The target is a MarR family transcriptional regulator from unclassified Limnohabitans.

Target sequence: MHFGMVVQVAKAHGHVTRHALCEMFGLSQVESSQLIREVIQRHPELFSWDASTGAHRAELTALQKIEASLQLAPKAA

Starting nanobody (VHH), numbered sequentially along the chain: QVQLVESGGGLVQAGASLRLSCAASGSSVFDNADAMGWYRQAPGKQRELVAAIPNDIDEKNYADSVKGRFTISRDRAKNMVYLQMNSLKPEDTAVYYCNFKRYRFNVLEDSWGQGTQVTVSS

Here is the predicted structure of the unmutated complex.
């Protein structure tokens, strides 16, 4: 569930910020920061810190591979 | 609105140290920032990133030209960001700007101070 939120933001925006998680999913600032930290610690290949923009830039190709491997694509209703 | 005020600039000899301070005003400013940083602009050059610190992870970023000499830090309780500059060189001469970055609805909102002059003579 939580990984899926980060994936959805990354696919929509090309990067992730705690503010985007707050706006899209109603998480608190603290919850969003913790989620970003957890995902980056577990999957450091998926994001690069971009100091010039202040955001965690997504590696979309790596994200697509991880998503497919973990079967995070939406299931048929 | 966030207001940023830099201080600590001045004229120094090569090899000296300076500590820049950035005071941020506004409620919960650090809690609302996605990143904080220092930029500089020398005469005839583009503004360049010097150092940045993200809100979410323990990863500081420095320009290659300042690594090992400059240190960014922050004090959340005082809404202060600092740049400790050691072993200053004439090429560090520039106006230094404090920067806060925040995203709203996927739009980057930069806040800047008015800058503080650092001049390093040989």
């Amino acid at each position: 569930m939580h990984f899926g939120m980060v994936v959805q933001v990354a696919k929509a925006h090309g990067h992730v910020t705690r503010h985007a998680l707050c706006e899209m999913f109603g998480l608190s600032q603290v919850e969003s920061s913790q989620l970003i930290r957890e995902v980056i610690q577990r999957h450091p290949e998926l994001f690069s810190w971009d100091a010039s923009t202040g955001a965690h830039r997504a590696e979309l190709t790596a994200l697509q591979k991880i998503e497919a491997s973990l079967q995070l694509a939406p299931k048929a209703a | 609105q966030v207001q940023l005020v830099e201080s600590g600039g001045g004229l120094v000899q090569a090899g000296a140290s300076l500590r820049l301070s950035c005071a941020a005003s506004g409620s919960s400013v650090f809690d609302n920032a996605d990143a904080m940083g220092w930029y500089r602009q020398a005469p005839g050059k583009q503004r360049e990133l010097v150092a940045a610190i993200p809100n979410d992870i323990d990863e500081k970023n420095y320009a290659d030209s300042v690594k090992g000499r400059f240190t960014i830090s922050r004090d959340r309780a005082k809404n202060m960001v600092y740049l400790q500059m050691n072993s200053l060189k004439p090429e560090d001469t520039a106006v230094y700007y404090c920067n806060f970055k925040r995203y709203r609805f996927n739009v980057l909102e930069d806040s800047w101070g008015q800058g503080t002059q650092v001049t390093v003579s040989s």

All structures and binding effects here are computed rather than measured, and may be mistaken.

The A33L/D56S variant shows far poorer predicted binding than the starting design. Before the swaps, binder A33 in CDR1 makes a backbone hydrogen bond to target R18. Binder D56 in CDR2 hydrogen-bonds to target S33 and H56, rests against S33 and I36, and makes a backbone bond to R37. The variant cannot be placed reliably on the target. Serine may be too short to maintain this polar network, or leucine too bulky for its site.

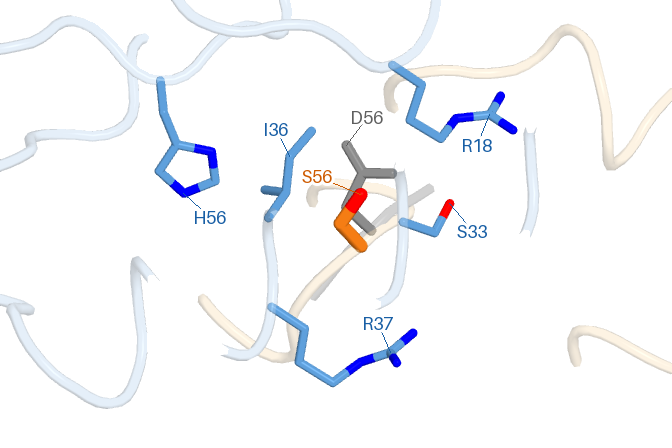
D56S beside target R18, S33, I36, R37 and H56, with the old side chain gray, the new one orange and target residues blue. Only one of the repeated predictions is pictured each time, with dashes for its possible hydrogen bonds; some don't hold up in repeat predictions, and the text doesn't count them.

Think of N32F/N55S/I57V as a predicted downgrade to binding. Binder N32 in CDR1 and N55 in CDR2 only graze target R18, whereas binder I57 lies against target R37 and H56. Valine might loosen that packing, but no dependable model of the complex emerges to separate the swaps. The starting design remains the current lead.

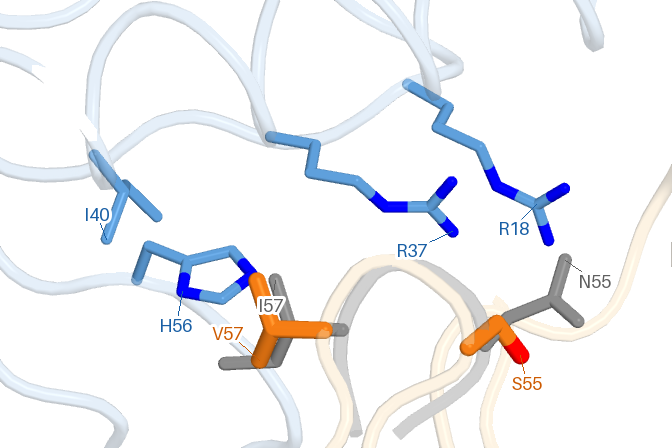
I57V and N55S with target R18, R37, I40 and H56.

If P54S/E59I is engineered into CDR2, the target is expected to find the binder a much tighter partner. Binder position 54 contacts target W49 as either proline or serine. At position 59, glutamate hardly reaches W49, while isoleucine packs against it. A hydrocarbon side chain plausibly suits the indole ring better than a carboxylate, although removing proline may also help the loop settle. Nearby, binder I57 takes over contact with target I36 from binder D56, which also loses its bond to target S33. Both swaps are carried forward.

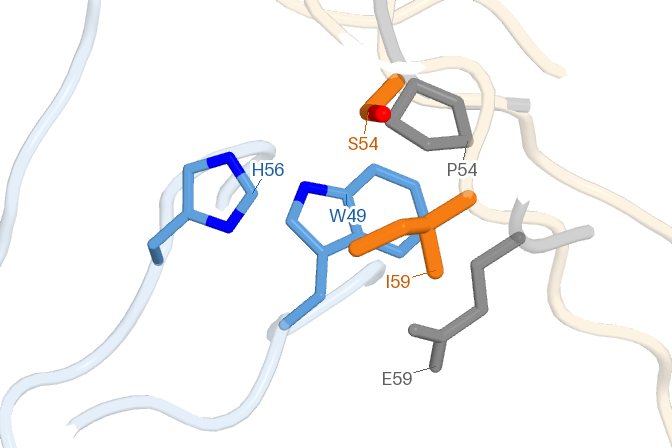
E59I and P54S with target W49 and H56.

In the model, I57T/K60T/N106D renders the binder about as sticky toward the target as the current lead. Binder T57 keeps contact with target H56 and exchanges I36 and R37 for I40. Binder T60 brushes target W49, where lysine had no steady partner. In CDR3, D106 gives up the asparagine's packing with target H13 and its hydrogen bond to H15. A new salt bridge between binder D56 and target R18 may help offset these losses. The swaps are not kept.

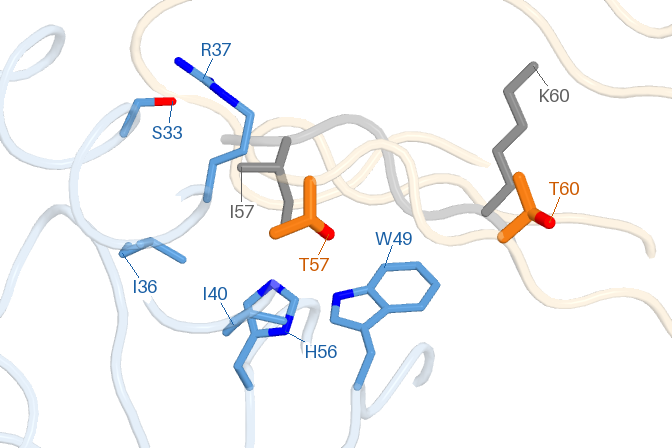
I57T and K60T among target I36, R37, I40, W49 and H56.

The next step, S28T/N106D/L108F, is a large predicted regression from the current lead. Binder position 28 makes no steady target contact before or after. In CDR3, F108 lies against target H15, T53 and A55, where leucine only skimmed T53. However, binder D106 loses the asparagine's histidine contacts and sits near target E23, and binder N32 and D34 lose hydrogen bonds to target H19. Repulsion between the acids and the lost bonds may outweigh the added packing in this arrangement.

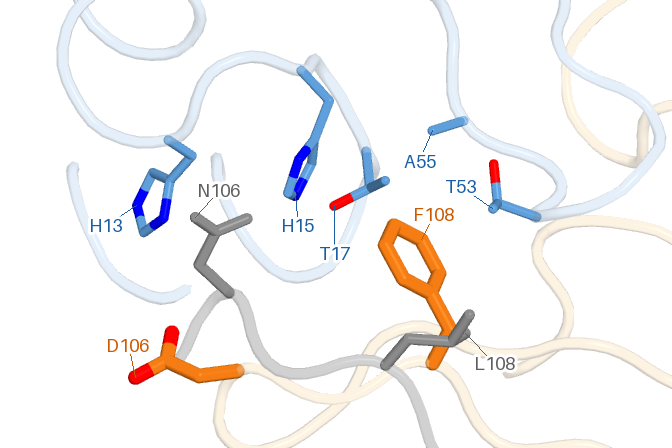
L108F and N106D with target H13, H15, T17, T53 and A55.

As a variant of the current lead, Y103I/N106D/L108F is predicted to be a stronger binder. In CDR3, I103 retains the tyrosine's contacts with target T17 and A55 but releases H15 and T53, including a hydrogen bond to the T53 backbone. Binder F108 covers those released residues, and D106 now hydrogen-bonds to target H13. The previous step shares N106D/L108F, so the difference lies in adding Y103I, omitting S28T, or both. One reading is that a smaller residue at 103 leaves room for the new ring. All three swaps are adopted.

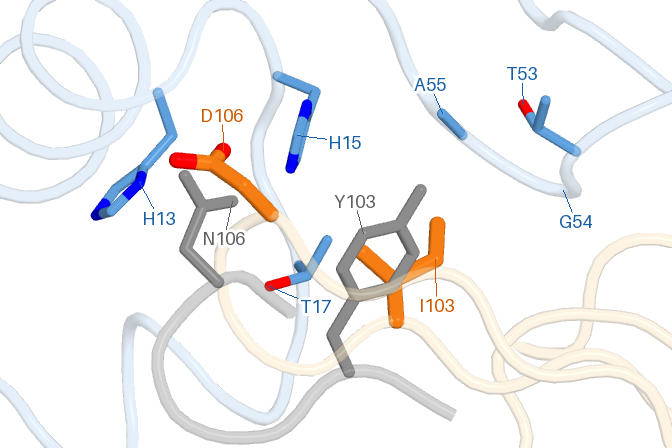
Y103I and N106D with target H13, H15, T17, T53 and A55.

The I53W/R104T variant shows much poorer computed binding. In the current lead, I53 in CDR2 has only marginal contact with target W49, and R104 in CDR3 leans on target H19. No reliable binding arrangement is found for the variant. Tryptophan may crowd CDR2, and threonine may lack the reach to meet the histidine.

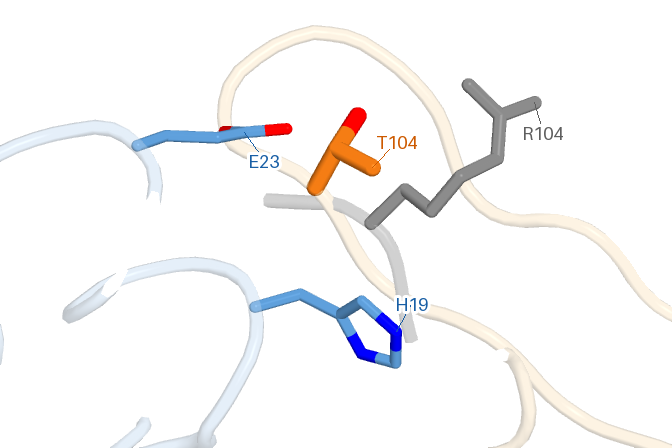
R104T near target H19 and E23.

N55H/I57T can be regarded as a predicted upgrade to binding. Binder position 55 stays at the edge of the interface, just reaching target R18. Binder T57 trades the isoleucine's contacts with target R37 and I40 for packing and a hydrogen bond with H56, a pairing that suits a hydroxyl and an imidazole. Binder D34 also gains a salt bridge to target R18. Because I57T earlier appears in a neutral combination without that hydrogen bond, any benefit may depend on its neighbours. Both swaps join the current lead.

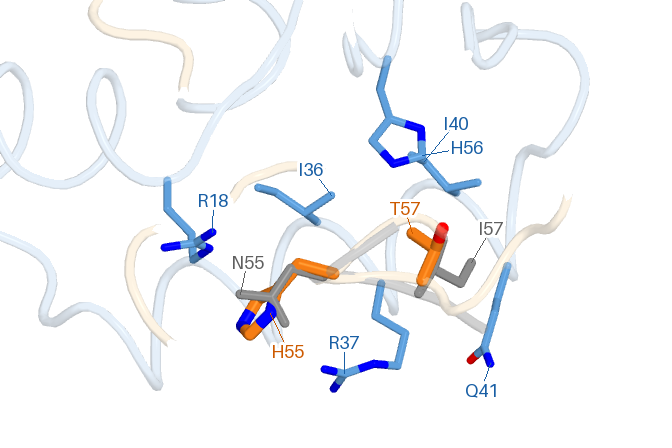
I57T and N55H with target R18, R37, I40 and H56.

With S54G/I103V built in, the binder is expected to be a far looser partner for the target. Binder S54 packs against target W49 and hydrogen-bonds to H56, whereas glycine keeps only a faint W49 contact. The bond from binder T57 to target H56 also disappears. Binder V103 still meets target T17 and A55 but no longer G54. Both swaps remove side-chain atoms, probably loosening CDR2 and CDR3 together.

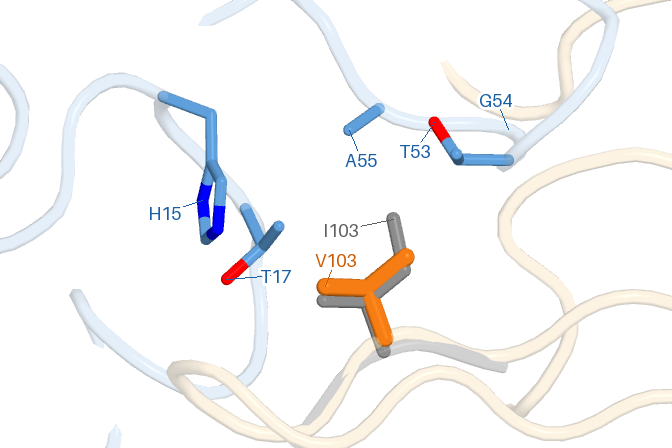
I103V with target H15, T17, T53, G54 and A55.

A35M/A52M/F108A is predicted to render the binder much less sticky toward the target. Binder A35 in CDR1 and A52 in CDR2 both sit against target W49, while binder F108 covers target H15 and T53. The variant yields no trustworthy complex. Methionines may overfill the space around the tryptophan, and alanine cannot supply the surface of a phenyl ring.

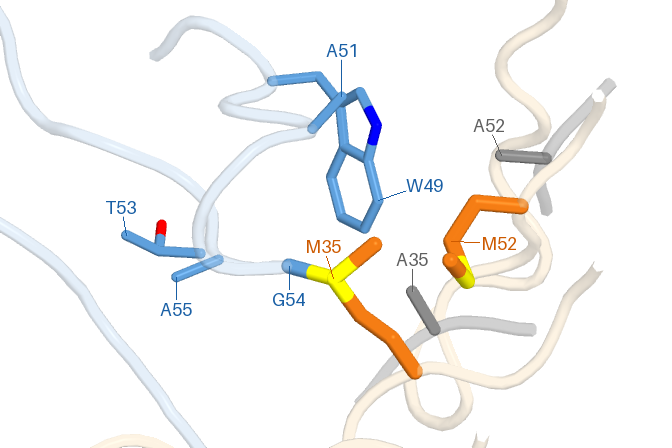
A35M and A52M with target W49, A51, T53, G54 and A55.

For I53R/I59H/I103R, the computed result is a steep regression from the current lead. Binder R53, like isoleucine, scarcely meets target W49, and binder H59 keeps the W49 contact while adding target H56. Binder R103 leaves target T17, G54 and A55 to lie against H15 and hydrogen-bond with it. The bonds from binder T57 to target H56 and binder D106 to target H13 are lost. A long, charged residue may fit poorly at 103, though its share is not isolated.

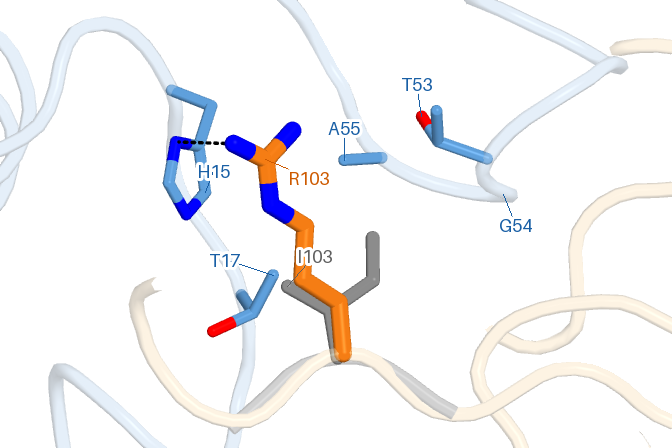
I103R with target H15, T17, T53, G54 and A55.

Relative to the current lead, A35V/F105M is modelled as a far weaker binder. Binder F105 in CDR3 nestles among target H13, H19, A20, E23 and M24, with a backbone hydrogen bond to H15. The variant's placement is too uncertain to assign new contacts. Flexible methionine may not replace the broad ring, and branched valine at binder position 35 may crowd target W49.

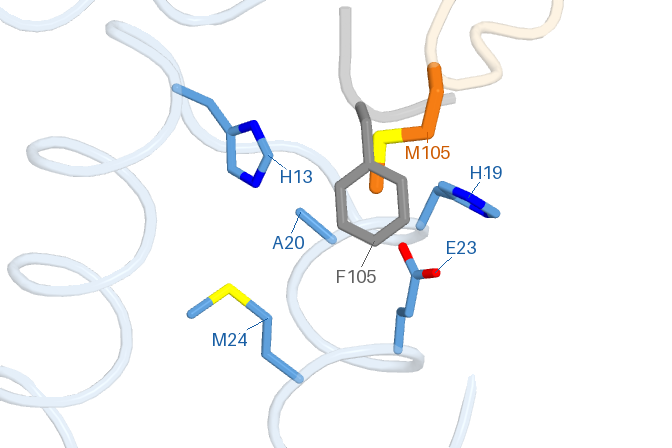
F105M among target H13, H19, A20, E23 and M24.

The I59L/K60Q variant shows essentially unchanged predicted binding. Binder L59 packs against target W49 as isoleucine does, and binder position 60 only brushes that ring as either lysine or glutamine. This suggests that hydrophobic contact matters more than exact branching at 59. The current lead is retained.

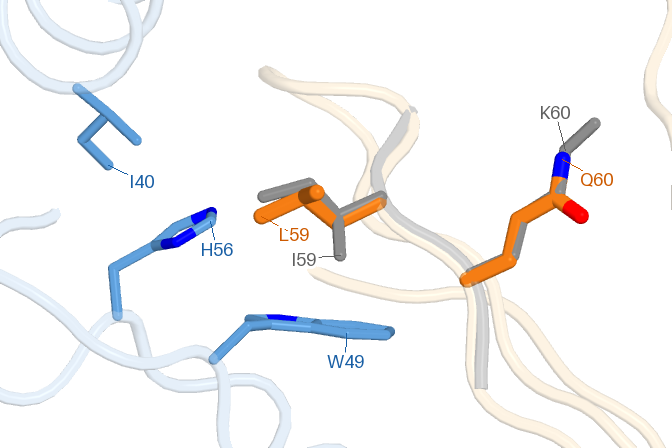
I59L and K60Q with target I40, W49 and H56.

H55N/F108L amounts to a large predicted downgrade to binding. Both swaps restore starting residues. Binder position 55 remains in glancing contact with target R18, while binder L108 keeps target T53 but loses H15. Binder F105 also slips away from target M24. Reduced CDR3 packing is a plausible cause, despite a few contacts gained elsewhere, but a contribution from H55N cannot be excluded.

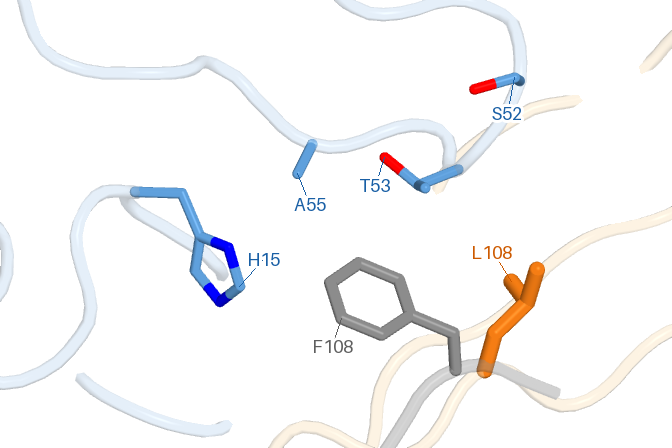
F108L with target H15, S52, T53 and A55.

If D34G/N61F is introduced, the target is predicted to find the binder a much looser partner. In the current lead, D34 in CDR1 forms a salt bridge with target R18, and N61 in CDR2 rests on target W49 and A51. The variant has no well-defined position on the target. Glycine removes the charge and may make CDR1 more mobile, while phenylalanine may be too large beside the tryptophan.

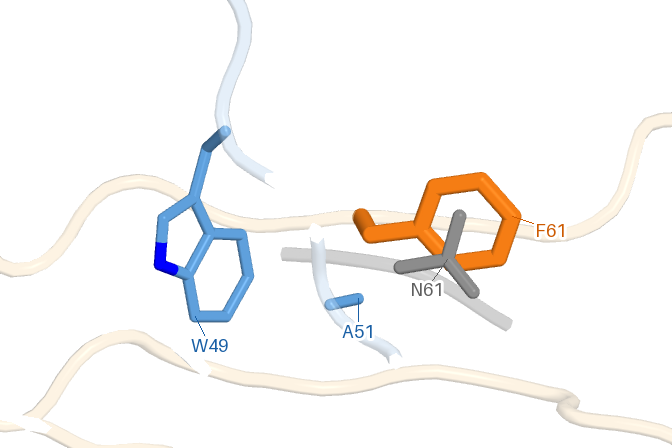
N61F beside target W49 and A51.

I53N/D106E leaves the modelled binder hardly more or less sticky toward the target. Binder position 53 stays peripheral to target W49, and binder E106 preserves the aspartate's hydrogen bond to target H13. Binder D34 loses its salt bridge and S54 its hydrogen bond, while T57 gains packing with target I40 and binder I103 with target H15. These changes may roughly cancel, and the swaps are not kept.

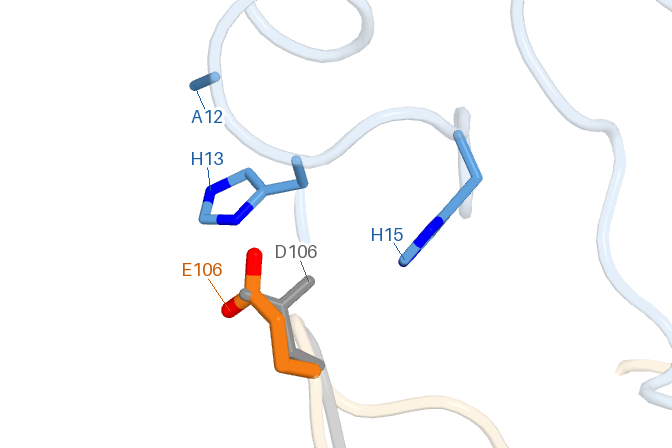
D106E with target A12, H13 and H15.

The best design overall carries P54S/N55H/I57T/E59I/Y103I/N106D/L108F. It is predicted to bind far better than the starting design, with a confidently modelled interface.

Final sequence: QVQLVESGGGLVQAGASLRLSCAASGSSVFDNADAMGWYRQAPGKQRELVAAISHDTDIKNYADSVKGRFTISRDRAKNMVYLQMNSLKPEDTAVYYCNFKRIRFDVFEDSWGQGTQVTVSS

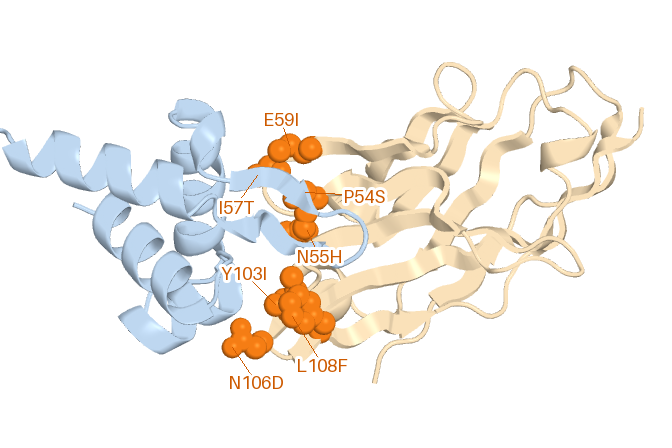
The whole final complex, with the target pale blue, the binder pale orange and side chains that differ from the start as orange spheres.

The predictions favor a binder that surrounds target W49 with compact residues (A35, A52, S54 and N61) and an aliphatic side chain, isoleucine or leucine, at 59. Beside this patch they favor polar partners: hydroxyls at binder 54 and 57 for target H56, and acids at binder 34 and 56 for target R18, with binder D56 also bonding to target S33. The bonds from D34 and S54 appear dispensable when other contacts compensate. Binder H55 belongs to the favored combination, although its contacts do not explain a role.

In CDR3, the predictions favor isoleucine at 103 against target T17, G54 and A55, together with phenylalanine at 108 over target H15 and T53. They also favor keeping binder F105 against the target surface around H19, E23 and M24, while binder K101, never varied, holds target S52 and T53. Either acid suits binder 106 when it reaches target H13 and stays clear of E23.

The changes to avoid, all inferred from combined swaps, are added bulk at binder 35, 52 or 61, loss of the rings at 105 or 108, trimming of S54, D56 or R104, glycine at 34, tryptophan or arginine at 53, and valine or arginine at 103.